The target is the bacterial ribosomal silencing factor RsfS.

Target sequence: MDLVSNQAGLDQEAEDALSRLSPEQRSQTILSLILQELDDDKAENVVTIPLAGKSDIADAMVIASGRSQRHVAAMADKVLRRLKDAGFGRARIEGKTACDWVLIDAEDVIVHLFRPEVRDFYNLERVWSEAAHAPAKPDA

Starting binder: HLSREERRERFVEFVEENPSLYQVFVEVMLDFLKKMGIKTKEDAIKGLEAFYEVYKYMLTRELFEKLREETIKEFLKQQ

Predicted starting complex, target first:
């Protein structure tokens, strides 16, 4: 039916438009989706660390706390779902519930979700704060 | 464009070019051992494997082993 063909064509155009985003537009879209979901889920103490120009590991890193192992796990699942629904289905989850830590690898953006006590033990913020504030080379 | 492994290798180069960042890793690892209440070299080696699991996304095994060696030396001096 012509109506079904028109619907499929619009879906393909949406996918094509998404794939035509510049690398910077893509990373900003991913970051916005992540931050919106974390806000919706009441993540605590959300910190975003820009890494563009300092490291190629990612364009940004997001660190946030959940109040329980279950809250951390639920936020991770919802972030993954939101990214998938927007066309970024290659995002991956790593981490174990026993460690009270989850990593979401969304390619251009990396997200670490912790319970607060565990966040303090690993101290990723200290490391990335130093990396983000490392002196720029004079010649650069 | 960059593979996950290539991104990690570039971060490793960045750490090696920035002595203050290398030192921060050693300090963070020492603080981790202190907070865990670790007292022996063998327990420090095991404890830092847990540290590596969280950090391996940005550290190669080779760089981690260098950092671990330095950290354990400093840890034992403070005993």
């Amino acid at each position: 039916m012509d109506l079904v063909s028109n619907q499929a064509g619009l879906d393909q155009e949406a996918e094509d438009a998404l794939s035509r985003l510049s690398p910077e537009q893509r990373s900003q879209t991913i970051l916005s989706l992540i931050l919106q979901e974390l806000d919706d889920d009441k993540a605590e103490n959300v910190v975003t660390i820009p890494l563009a120009g300092k490291s190629d590991i990612a364009d940004a890193m997001v660190i946030a706390s959940g109040r329980s192992q279950r809250h951390v796990a639920a936020m991770a699942d919802k972030v993954l779902r939101r990214l998938k629904d927007a066309g970024f289905g290659r995002a991956r989850i790593e981490g174990k519930t026993a460690c009270d830590w989850v990593l979401i690898d969304a390619e251009d953006v990396i997200v670490h979700l912790f319970r607060p006590e565990v966040r303090d033990f690993y101290n990723l913020e200290r490391v990335w704060s130093e990396a983000a504030h490392a002196p720029a080379k004079p010649d650069a | 464009h960059l593979s996950r492994e290539e991104r990690r290798e570039r971060f490793v180069e960045f750490v090696e070019e920035n002595p203050s960042l290398y030192q921060v890793f050693v300090e963070v690892m020492l603080d981790f051992l202190k907070k865990m209440g670790i007292k022996t070299k063998e327990d420090a080696i095991k404890g830092l494997e847990a540290f590596y699991e969280v950090y391996k996304y940005m550290l190669t095994r080779e760089l981690f082993e260098k950092l671990r060696e330095e950290t354990i030396k400093e840890f034992l001096k403070q005993q």

All structures and binding changes described here are computational predictions, not experimental observations.

## Mutant 1: F32L

The binder bearing F32L is predicted to engage the target about as tightly as the starting design, which remains the running best. On binder helix 2, F32 rests against target F121 and Y122. The smaller leucine reaches only F121, and binder Y55 also loses touch with Y122, apparently at little cost.

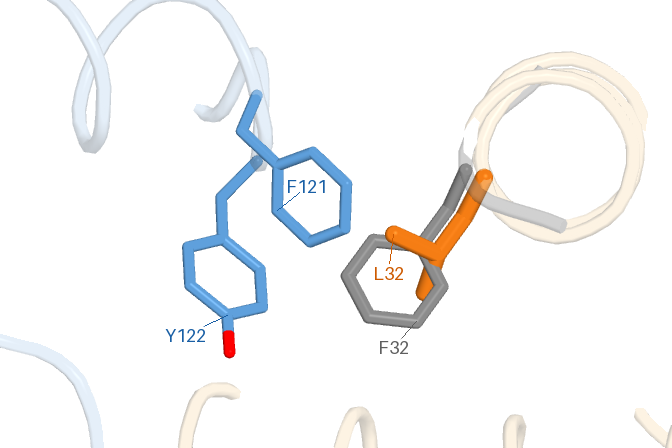
F32L, with the old side chain in gray, the new one in orange and target F121 and Y122 in blue. Throughout, dashed lines are the polar contacts of just the one model drawn; some don't hold up in repeat predictions, and the text doesn't count them.

## Mutant 2: L2Q/F11W

Bearing L2Q/F11W, the binder has essentially unchanged predicted strength, and neither swap is kept. Glutamine gives up the contact L2 makes with target D56. On helix 1, tryptophan keeps F11's partner, target W128, and spreads onto S55, I57 and A131, while binder F14 loses A131. The gains and losses may simply cancel.

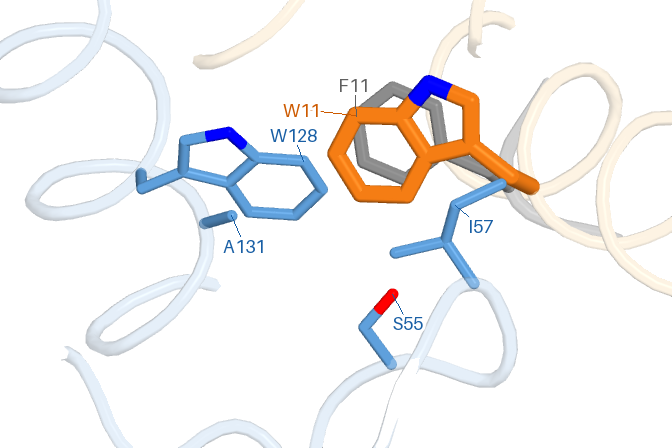
F11W beside target S55, I57, W128 and A131.

## Mutant 3: R4G/R10E/L21M/F25E

Once R4G/R10E/L21M/F25E is introduced, the design becomes a far weaker binder in the prediction and is dropped. It has no reliable pose, so only the old contacts offer clues. Binder R4 and R10 form salt bridges with target D105 and D56, while L21 lies against target E130 and A131, and F25 against V127. Removing both bridges and putting a carboxylate beside a valine could each hurt.

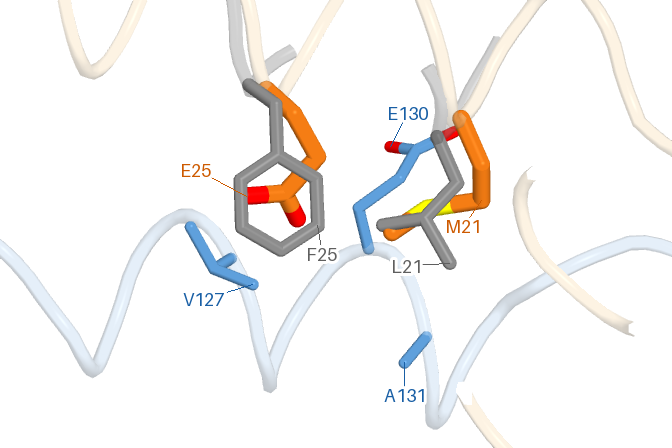
L21M/F25E overlaid on the earlier pose, with target V127, E130 and A131.

## Mutant 4: S20K/A50D

The binder bearing S20K/A50D is predicted to engage the target more tightly than the running best, and both swaps carry forward. Lysine trades the serine's hydrogen bond to target E130 for packing against that residue, and binder E27 adds packing against target R126. Position 50, on helix 3, only grazes target Y122 before and after. The visible change is on helix 2, but neither swap is tested alone.

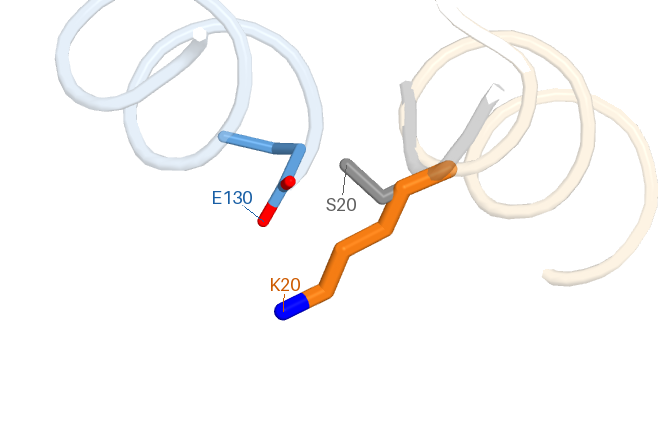
S20K next to target E130.

## Mutant 5: L21M/V24D/F25M/D50V

With L21M/V24D/F25M/D50V, modelled binding is far weaker, and the swaps are discarded. Binder V24 sits among target R126, V127 and E130; aspartate forms a salt bridge to R126 but abandons the other two. M21 shifts to target V127 and W128, M25 scarcely reaches V127, and V50 stays peripheral. Binder R7 also exchanges target D56 and D108 for D105 and E107. A charge in helix 2's nonpolar face is a plausible culprit.

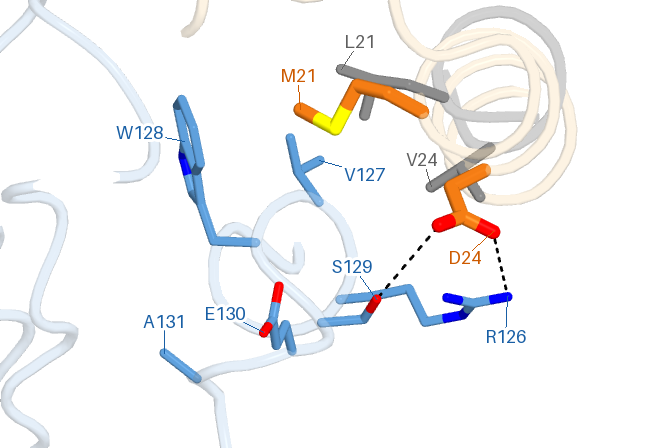
V24D/L21M along target residues R126 to A131.

## Mutant 6: F14K/D50E

Once F14K/D50E is introduced, the design becomes a weaker predicted binder, so the running best stands. Binder F14 covers target A131 and A134, whereas lysine hydrogen-bonds to the backbone of K54 and A131. E50 still only brushes target Y122. Despite new contacts elsewhere, binder V54 loses target F114, and Y55 loses its hydrogen bonds to the target backbone at N123 and L124. That loosening of helix 3 may explain the decline.

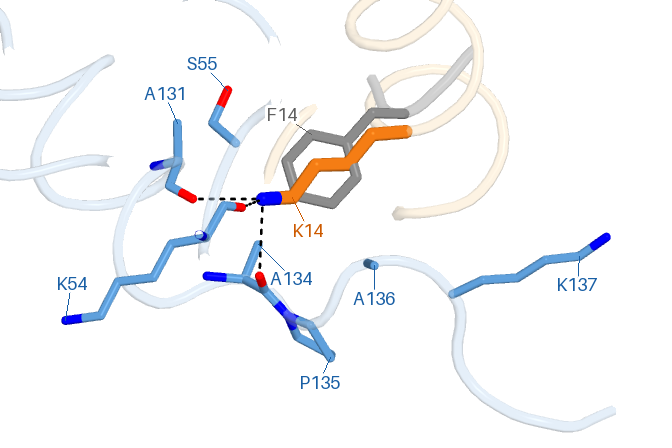
F14K near target K54, A131 and A134.

## Mutant 7: M58G

The binder bearing M58G is computed to engage the target more tightly, and it becomes the running best. M58, in the loop after helix 3, leans on target W128, which glycine hardly reaches. In exchange, binder Y55 now meets W128, and V54 meets target L124. Removing the side chain probably lets helix 3 settle closer to this hydrophobic surface.

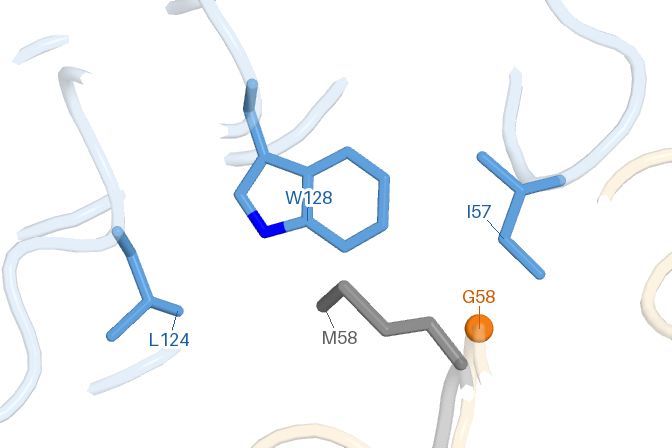
M58G with target I57, L124 and W128.

## Mutant 8: R7H/N18F/F25Y/E27K

Bearing R7H/N18F/F25Y/E27K, the binder is expected to bind far less strongly and is set aside. No dependable pose emerges. Histidine is unlikely to sustain R7's salt bridges to target D59 and D108, and E27K turns the partner of target R126 into a like charge. Effects of the new rings, near target A134 and V127, cannot be separated out.

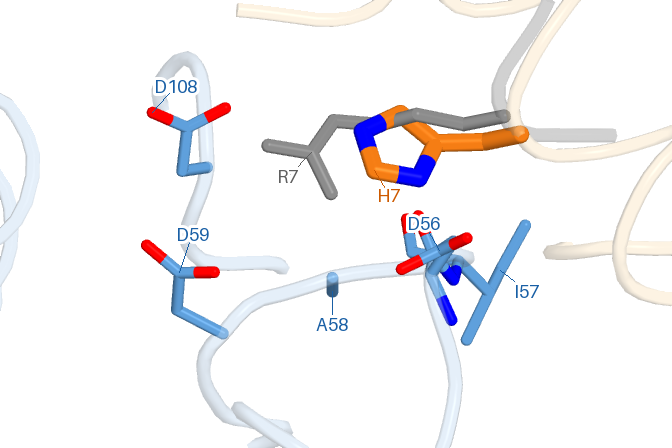
R7H overlaid on the earlier pose, with target D56, I57, D59 and D108.

## Mutant 9: H1S/R10Q/K20R/E27I

Once H1S/R10Q/K20R/E27I goes in, predicted binding is far weaker, and nothing is retained. The binder cannot be placed with confidence. Beforehand, H1 hydrogen-bonds to target D108 and K20 touches E130, but the likelier damage is the loss of two salt bridges, R10 to target D56 and E27 to target R126.

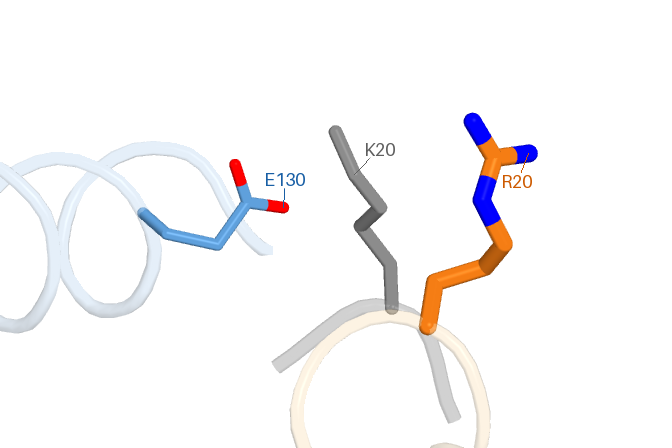
K20R overlaid on the earlier pose, beside target E130.

## Mutant 10: F14Y/F51Y

The binder bearing F14Y/F51Y is predicted to engage far less tightly than the running best and is rejected. F14 lies against target A131 and A134, and F51 against target Y122. Each gains only a hydroxyl, which can be costly to bury without a partner, but the pose is too uncertain for contacts to explain the result.

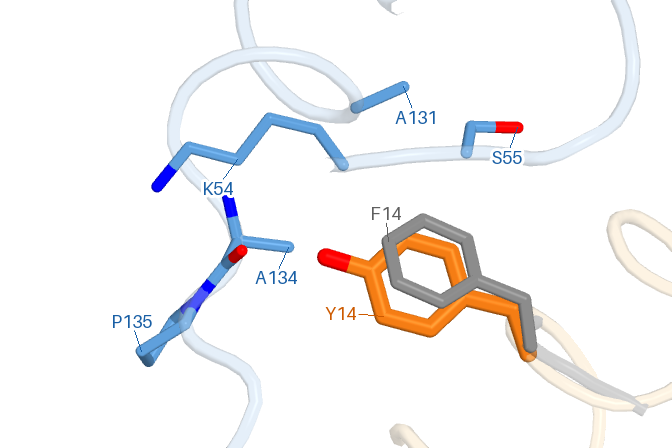
F14Y overlaid on the earlier pose, with target K54, A131 and A134.

## Mutant 11: K20E

Bearing K20E, the binder holds the target with about the same computed strength, so K20 stays. Where lysine touches target E130, glutamate brings a like charge close with no evident penalty. This suggests that the gain from S20K/A50D owes little to charge attraction here.

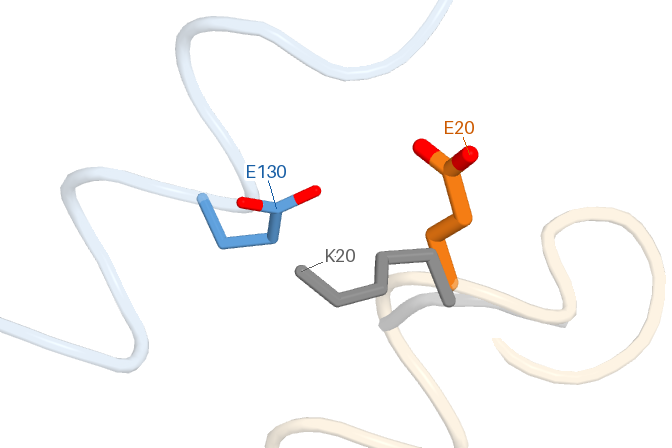
K20E next to target E130.

## Mutant 12: F11L

Once F11L is introduced, predicted binding is neither appreciably tighter nor weaker, and the swap is not kept. Leucine retains target I57 but loses W128, which binder F25 picks up. Binder K56 gains a salt bridge to target E94 as R10 loses its bridge to D56. An aromatic ring at position 11 looks dispensable.

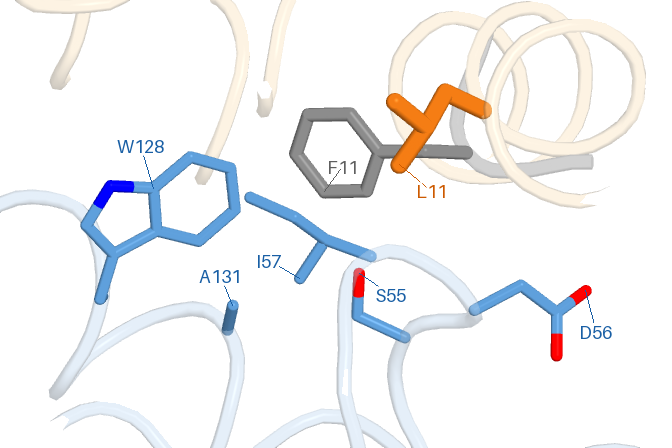
F11L among target S55, I57 and W128.

## Mutant 13: F25M

The binder bearing F25M engages the target about as tightly as the running best in the prediction, and F25 remains. Methionine still contacts target V127, although binder V24 loses V127 and Y55 loses W128. A flexible hydrophobic side chain seems adequate, which points to the other swaps for the decline in mutant 5.

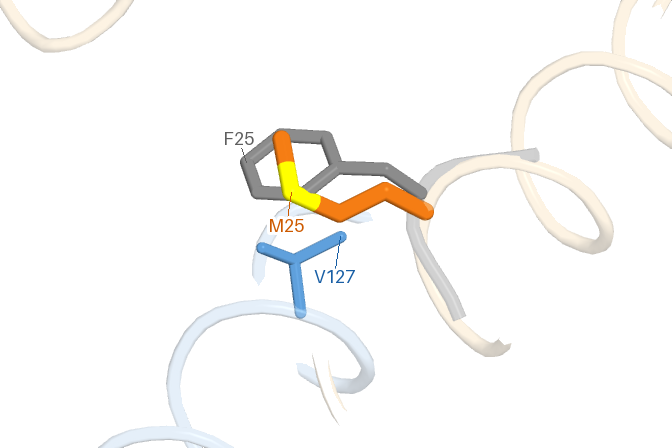
F25M against target V127.

## Mutant 14: R4K/R7Y/R10E/K35L

With R4K/R7Y/R10E/K35L, the binder is modelled as binding far less strongly, and it goes no further. Its placement is unreliable. The three arginines had paired with target acids: R4 with D105, R7 with D59 and D108, and R10 with D56. Stripping positive charge from this face probably undoes that match, and leucine cannot replace K35's hydrogen bond to the backbone of target D120.

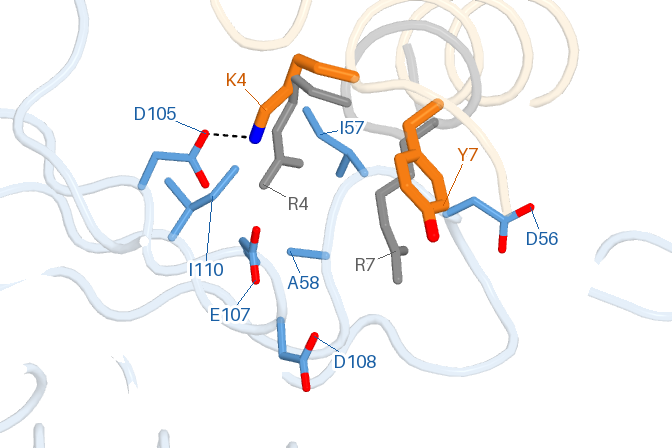
R7Y/R4K with target D56, I57, D105 and D108.

## Mutant 15: V24I/E27R/F32E/F51L

Once V24I/E27R/F32E/F51L is introduced, the design becomes a far weaker predicted binder and is dropped. Without a trustworthy pose, the charge changes are the natural suspects: R27 would face target R126, and E32 would meet the rings of target F121 and Y122. The milder swaps, V24I by target V127 and F51L by Y122, could also contribute.

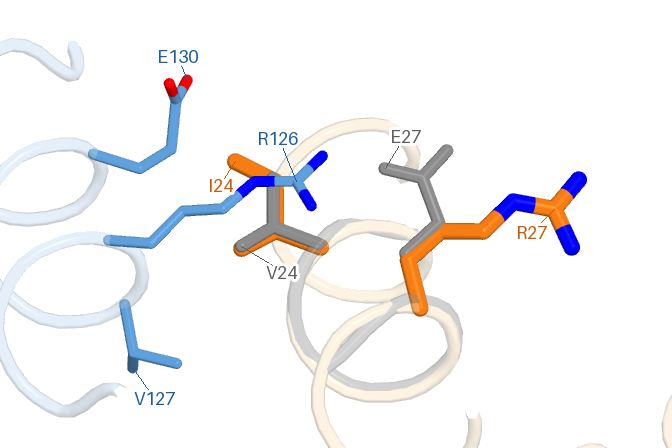
V24I/E27R overlaid on the earlier pose, with target R126, V127 and E130.

## Mutant 16: F11D/E13K/F14K/M36R

The binder bearing F11D/E13K/F14K/M36R is predicted to engage more tightly than the running best, and all four swaps carry forward. Position 11 leaves target I57 and W128 to hydrogen-bond with S55 and the backbone of D56, despite the nearby like charge. K14 leaves target A131 and A134 for a salt bridge with D56. K13 makes no lasting contact, and R36 touches target F121 as methionine did.

F14K also appears in mutant 6, with different partners and the opposite outcome, so its value may depend on its neighbours. No single swap can take the credit.

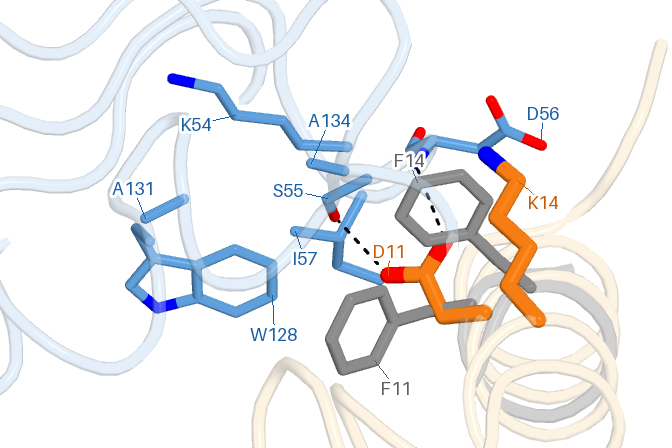
F11D/F14K with target S55, D56, I57, W128 and A131.

## Mutant 17: D11S/L21F/V24N/K56E

Bearing D11S/L21F/V24N/K56E, the binder is expected to bind far less strongly, leaving the running best in place. Serine keeps the hydrogen bond to target S55, and E56 gives up only a glancing contact with target E94. However, F21 moves from target A132 and H133 to K54, and N24 loses A132. Binder R7 gains salt bridges while R10 loses its own. Disrupted hydrophobic packing along helix 2 seems the likeliest cause.

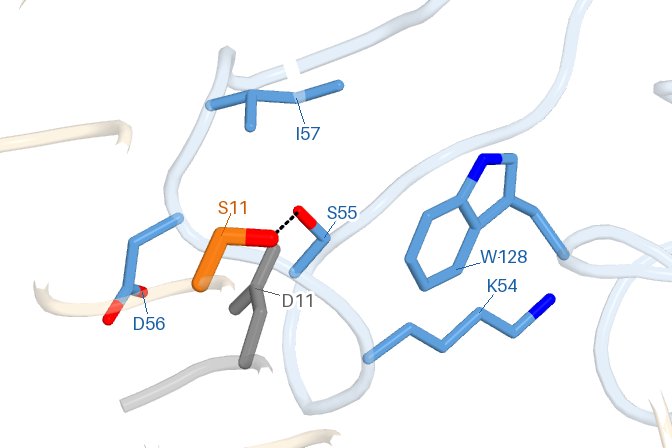
D11S near target K54, S55 and D56.

## What the target wants

The best design is mutant 16, which carries F11D/E13K/F14K/S20K/M36R/A50D/M58G and is predicted to bind far better than the start.

Final sequence: HLSREERRERDVKKVEENPKLYQVFVEVMLDFLKKRGIKTKEDAIKGLEDFYEVYKYGLTRELFEKLREETIKEFLKQQ

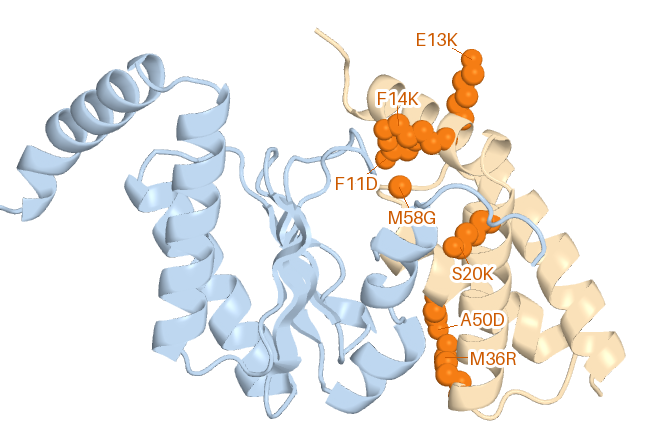
The final complex, with the target in pale blue, the binder in pale orange and side chains that differ from the start as orange spheres.

The predictions favor a basic helix 1 facing the target's acids, with binder R4 at target D105 and R7, R10 and K14 around target D56. Binder position 11 accepts tryptophan or leucine or, alongside the other swaps of mutant 16, an aspartate bonded to target S55.

On helix 2 they favor hydrophobic side chains: binder L21 and V24 at target A132, F25 and V28 at V127, and F32 at F121 and Y122, with acidic E27 paired to target R126. Methionine is tolerated at 25 and leucine at 32. Further along, binder V54 fits among target W101, F114, Y122 and L124, Y55 bonds to the target backbone from Y122 to L124, and Y57 covers target L103 and I110. Those three are never swapped, so their importance is inferred from contacts, but glycine is preferred to methionine beside them at 58.

The changes to avoid, judged only from combined swaps, are removing the helix 1 arginines, losing the acid at 27, putting polar or charged side chains at 24, 25 or 32, and placing tyrosines at both 14 and 51.